# Fitting a minibinder to MPT63

The target is MPT63, an immunogenic protein of Mycobacterium, and the binder is a 91-residue miniprotein. Every structure and outcome here is a computed view of the interface, with no laboratory measurement behind it.

Target sequence: MKFTRAAVKAAIGAAAVATATVFTAATASAVNPTIQRFGTTEQLVDGPLVTAYTVSNLQPSNVVIPGYPPAGKIWQADVTAVAQSGTVTPLVADFNARAGNGQNYRVIIPPQPAPNGLSDAPLAQGQQASGKIYFDVTGAPPDSVVYNDGVEDVLIWTTNA

Starting binder: FPDQREALREVLRSGADVFVLRVEDPIRSVDDWYDFKREFQLAVREARRRAFDYFVVAFPDGSIWLKRVEELPPHQALGEFFRAFLRARRR

The two are predicted to dock like this:
């Protein structure tokens, strides 16, 4: 896909049509992810928002996901999300399964809600949600679940911590 | 989601610094969506790093989404976009 970034600053005639500004994306500052064993609670700290995630039971699954024909073996994990500070939305699309050889499997986002799937409805402070996330494993078996914000790994649950 | 072009005009008249992410192609596939997700989060980081007041996403149909940069959490800024989208659908 094609994207353009532009800046409109008062000092440069703010009424002007925004023009594409080519910029070298600064190398995203490498943030070391939090890495713990499965079953451990990890906090996603995001300014004033804090979500506590617990991920467990990464394993093969016999689930049938309506509208999603698997390419490999479906795997599943259990996720609990707790809104510890502020109103938070569990971003299910941020979850991945990862193998020791670096292969990454995005969470399955089916056309209809997955069976027993983790809800992405907003959670008010103190509320929680639990459910399953699924992966289509077409290669090496995963040993980790990774929360990646689109740019970097933030939280990792692994068998080898 | 609600088109905020008039709100943007007011912001520009106020002299605020505005960072714009323009989406040049429609989002048609899962891969397009993940490309958008990455670019959105990178753009938010840049807008925060350069101390912009407002963040704008402009779509091919001419619609825009406008938000104060200070209201966009670093890891979950896309969540604010989804909440606005869901609210618009329910209306």

The site includes the target's N-terminal stretch, M1 to K9, which pairs backbone to backbone with the binder's first strand. The binder's second helix meets target A93, D94, R106 and the partly acidic loop from D149 to E152. The start of its third helix lies against target L44, D46 and L91. Each variant is built on, and compared with, the best design so far.

## Variant 1: F19L

F19L, in the binder's first strand, leaves the ranking about the same. The phenylalanine rests against target R5, whereas leucine only grazes target A6 and A7. The ring's contact appears dispensable here, and the starting design stays.

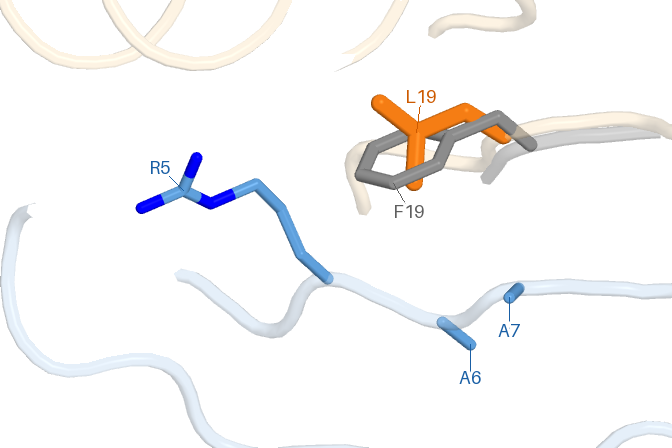
F19L beside target R5, A6 and A7, with the old side chain gray, the new one orange and target residues blue. Here and below, any dashes link polar atoms that lie close in one sampled model; some don't hold up in repeat predictions, and the text doesn't count them.

## Variant 2: L42D

With L42D in the second helix, the design ranks much as before. A hydrophobic contact with target V151 gives way to a salt bridge with target R5, while binder R45 loses its bridge to target D149. Gain and losses may cancel, and the edit is dropped.

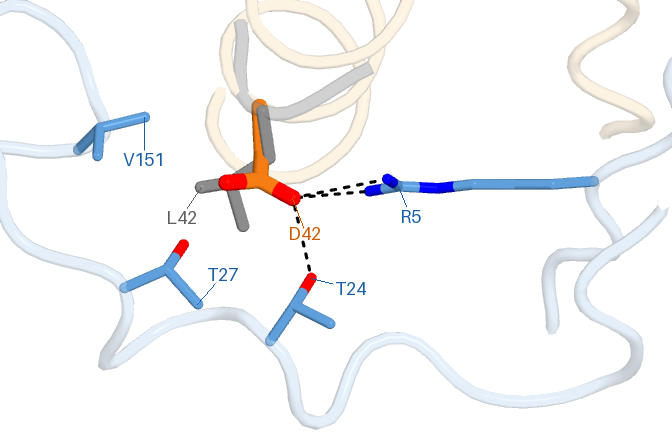
L42D with target R5, T24, T27 and V151.

## Variant 3: K37V

K37V, also in the second helix, ranks far lower and is discarded. The lysine forms a salt bridge with target D94 and lies against target G150. With valine, no reliable binding pose emerges. Valine lacks both charge and reach, and its branched side chain suits helices poorly, so any of these could contribute.

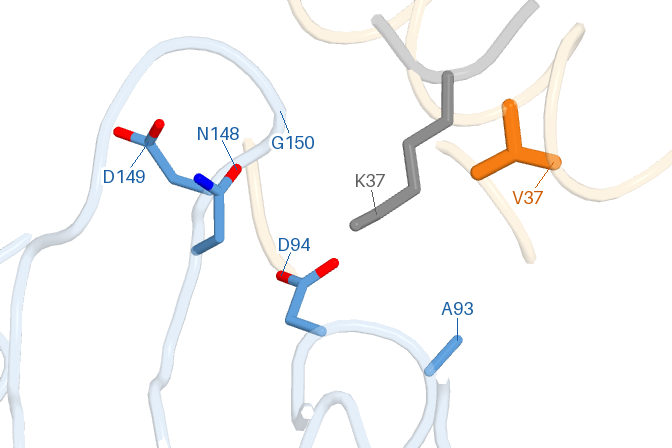
K37V with target A93, D94 and N148 to G150.

## Variant 4: H75K

H75K, early in the third helix, makes no appreciable difference to the rank. Lysine keeps histidine's contacts with target L44, D46 and V154, and turns a hydrogen bond with target D149 into a salt bridge. Meanwhile, binder Q76 loses a hydrogen bond to target D46. The added charge brings no net benefit, so histidine stays.

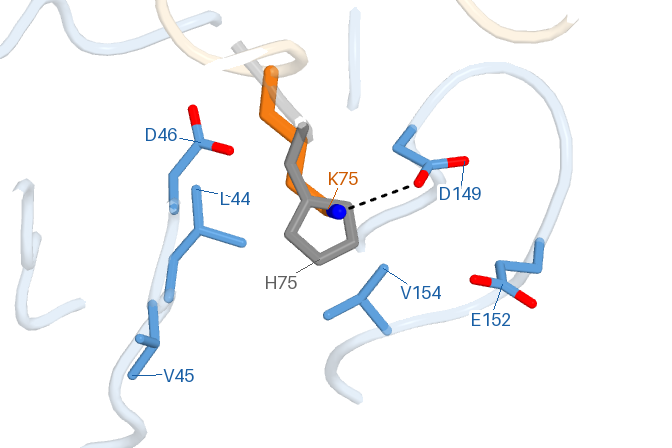
H75K among target L44, D46, D149 and V154.

## Variant 5: V18I and V20E

Together, V18I and V20E in the first strand rank level with the starting design. Isoleucine adds side-chain contact with target V8, while glutamate gives up valine's packing against target A6. The backbone hydrogen bonds to both persist, which may explain the tolerance. Neither edit is kept.

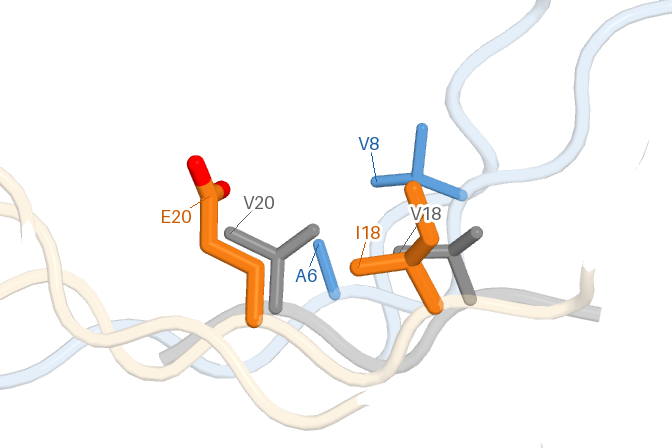
V18I and V20E opposite target A6 and V8.

## Variant 6: V20I

V20I, at the same strand position, is predicted to destabilize the complex and is set aside. Like valine, isoleucine pairs with target A6 and packs against it, so local contacts do not explain the drop. Farther off, binder Q41 and R45 lose polar bonds to target D149, but each bond also disappears in a variant whose rank holds.

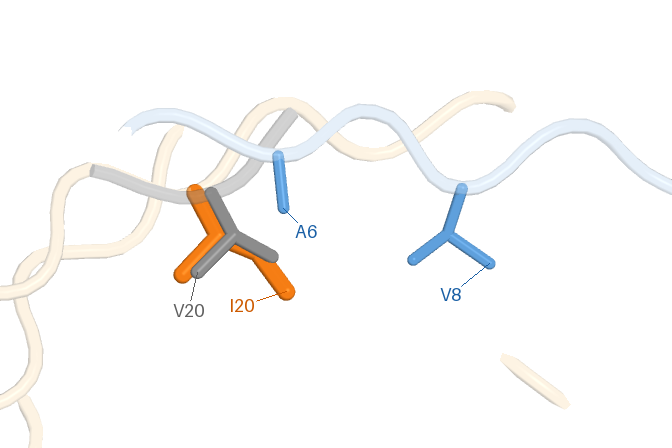
V20I near target A6 and V8.

## Variant 7: V18F

The rank holds steady with V18F. Valine's backbone bond to target V8 disappears, and phenylalanine finds no lasting contact. Binder D17 also loses its salt bridge to target K9. This end of the strand pairing seems forgiving, but the edit is not adopted.

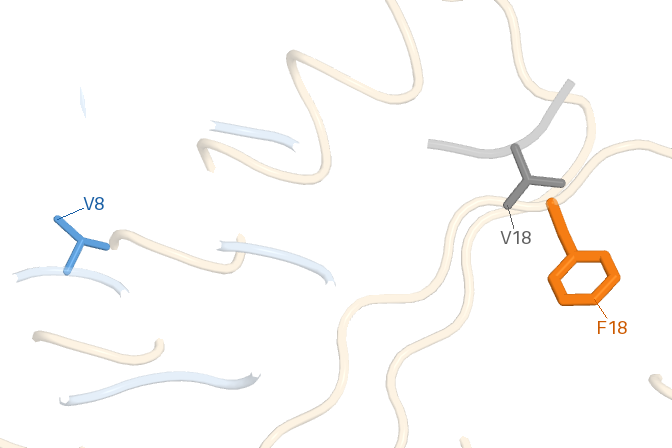
V18F beside target V8.

## Variant 8: R38M and F52K

Combining R38M in the second helix with F52K in a loop has no clear effect on the ranking. Arginine lies against target G150, and phenylalanine against target A7 and K9. Their replacements merely brush the target, methionine at G150 and V151 and lysine at A7. Neither original contact looks essential, though both residues stay.

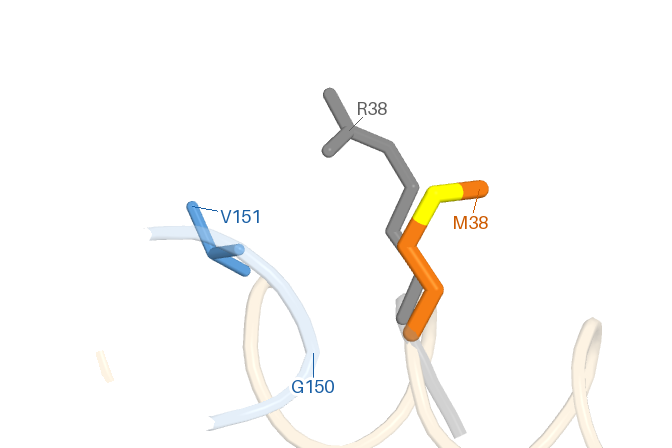
R38M near target G150 and V151.

## Variant 9: E24Q and D35E

E24Q, in the loop after the first strand, and D35E, in the second helix, together rank about the same. Glutamine retains hydrogen bonds with target K2 and T4 but loses contact with target F3. The longer glutamate at 35 still touches target M1 and F3 and adds a hydrogen bond to the M1 backbone. These modest exchanges are not carried forward.

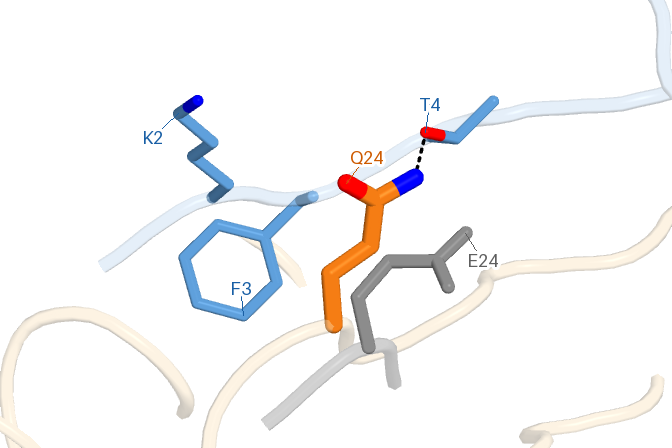
E24Q alongside target K2, F3 and T4.

## Variant 10: Q41N

Q41N, in the second helix, ranks far higher. Both amides hydrogen-bond to the backbone of target D149, but asparagine is one methylene shorter. Binder R38 now bonds to the backbone of target G150, and binder V30 and Y34 reach target I109. The shorter side chain may let the helix seat more snugly. This becomes the best design so far.

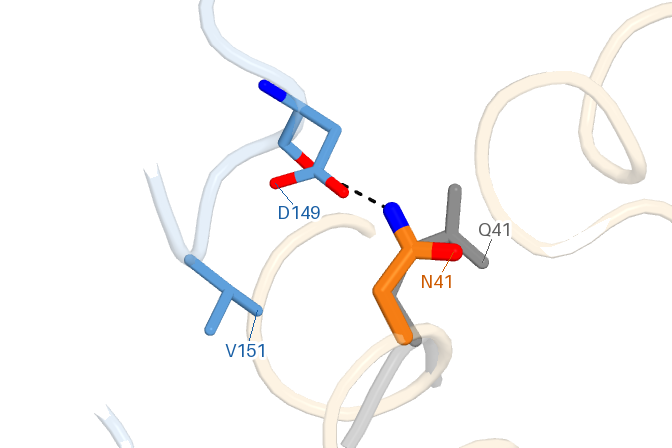
Q41N next to target D149 and V151.

## Variant 11: F19L and F82L

Pairing F19L in the first strand with F82L in the third helix is predicted to destabilize the complex greatly. Position 19 shifts its contact from target R5 to A7. F82, which in the best design so far covers target L91, V92, A93 and I109, becomes a leucine that scarcely reaches L91. Binder V30 and Y34 also lose target I109.

Since F19L alone is neutral in the starting design, lost coverage of this hydrophobic patch is the likelier cause, although F82L is never tested alone. Both edits are dropped.

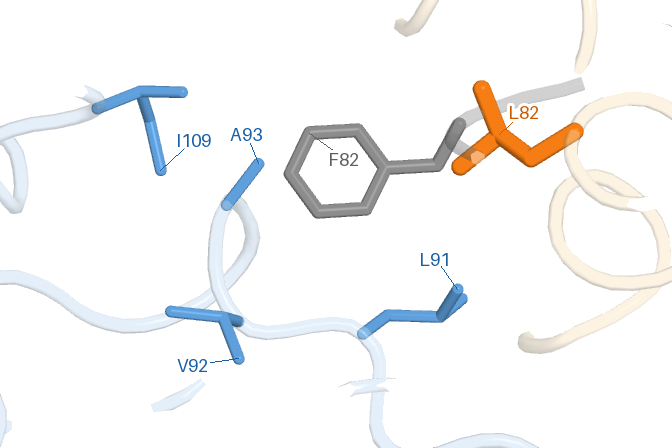
F82L facing target L91, V92, A93 and I109.

## Variant 12: K67E

K67E, in the third strand, ranks higher and joins Q41N in the best design so far. Neither lysine nor glutamate makes steady contact with the target. Elsewhere, binder E46 gains a salt bridge with target R5, and binder H75 switches its hydrogen bond from target D149 to Y147. The charge reversal may act indirectly, but the contacts do not establish how.

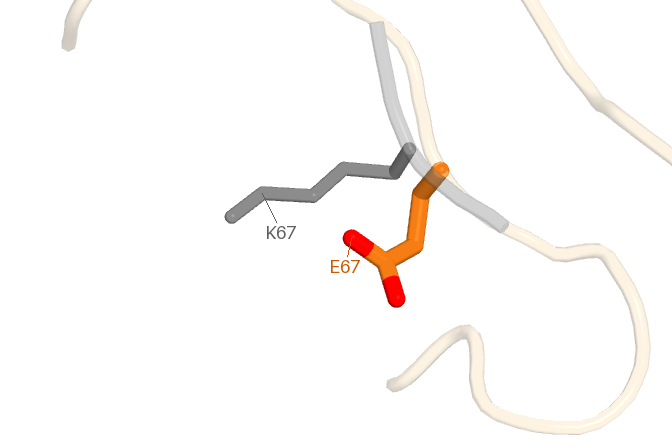
K67E, with no target residue close enough to be drawn.

## Variant 13: W33F and A88R

W33F in the second helix and A88R in the third are jointly predicted to stabilize the complex, and both are carried forward. Tryptophan touches target L91 and A93, while phenylalanine keeps only L91, which binder L78 now also contacts. Position 88 has no steady target contact before or after. A smaller ring might ease packing, and arginine might favor the binder's exposed surface, but their effects cannot be separated.

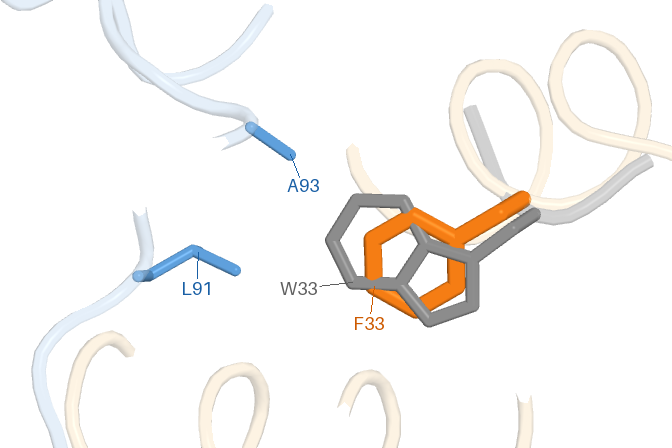
W33F against target L91 and A93.

## Variant 14: F33A

F33A, at that second-helix position, ranks far lower and is not kept. Phenylalanine packs against target L91, which alanine's methyl group no longer reaches. Binder V30 also loses target I109, and binder Y34 its packing on target A93. Since both tryptophan and phenylalanine are accommodated, the position seems to need substantial hydrophobic bulk.

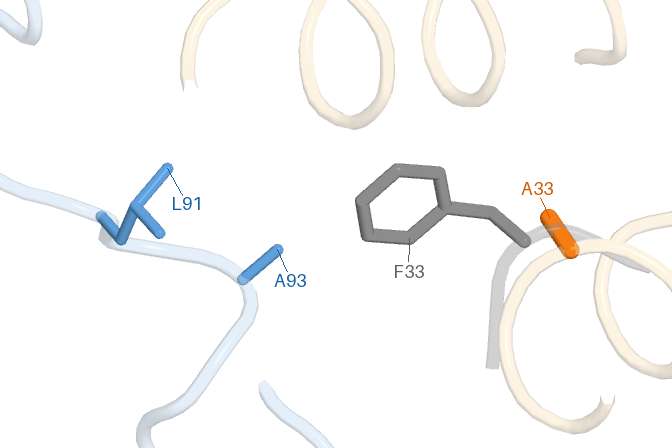
F33A near target L91 and A93.

## Variant 15: D31Y and L86Y

With D31Y in the second helix and L86Y in the third, the rank falls sharply. Aspartate forms a salt bridge with target R106, and leucine lightly touches target I109 and D120. The variant has no dependable pose from which to read new contacts. The lost charge pair, crowding by either tyrosine, or both could be responsible. Neither edit is kept.

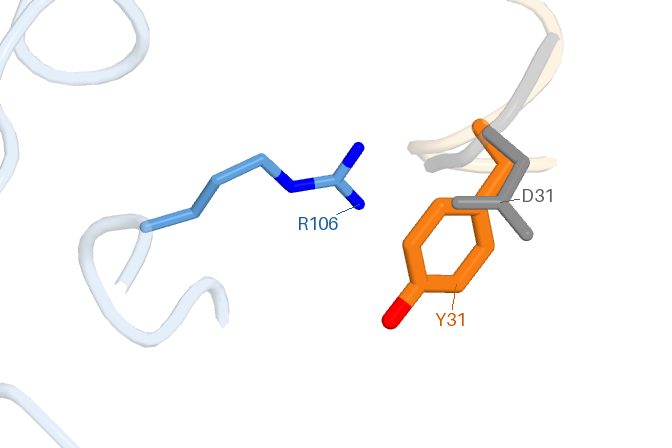
D31Y near target R106, with the variant laid onto the earlier design's pose.

## What the predictions favor

The best design overall is variant 13, carrying W33F, Q41N, K67E and A88R. It ranks far higher than the start, and its interface is predicted with confidence.

Final binder: FPDQREALREVLRSGADVFVLRVEDPIRSVDDFYDFKREFNLAVREARRRAFDYFVVAFPDGSIWLERVEELPPHQALGEFFRAFLRRRRR

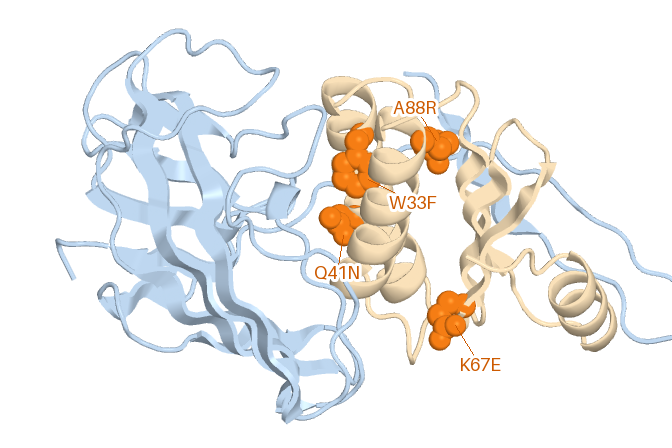
The final complex, with the target pale blue, the binder pale orange and side chains that differ from the start as orange spheres.

The predictions favor a binder strand paired with the target's N-terminal stretch, beside helices that cover the hydrophobic patch at target L91, A93 and I109. That patch suits an aromatic side chain at binder position 33 and probably at 82.

The polar surface favors lysine at binder 37, opposite target D94, and the short amide of asparagine at 41, against the backbone of target D149. Aspartate at 31, opposite target R106, is worth keeping on less direct evidence. Away from direct contact, glutamate is preferred to lysine at 67, while arginine at 88 is supported only together with W33F.

Binder positions 18, 19, 24, 35, 38, 42, 52 and 75 tolerate the edits tried in the starting design, and new salt bridges from 42 or 75 bring no predicted gain. The changes to avoid are stripping bulk from the hydrophobic patch, valine at 37, isoleucine at 20, and tyrosines at 31 and 86 together.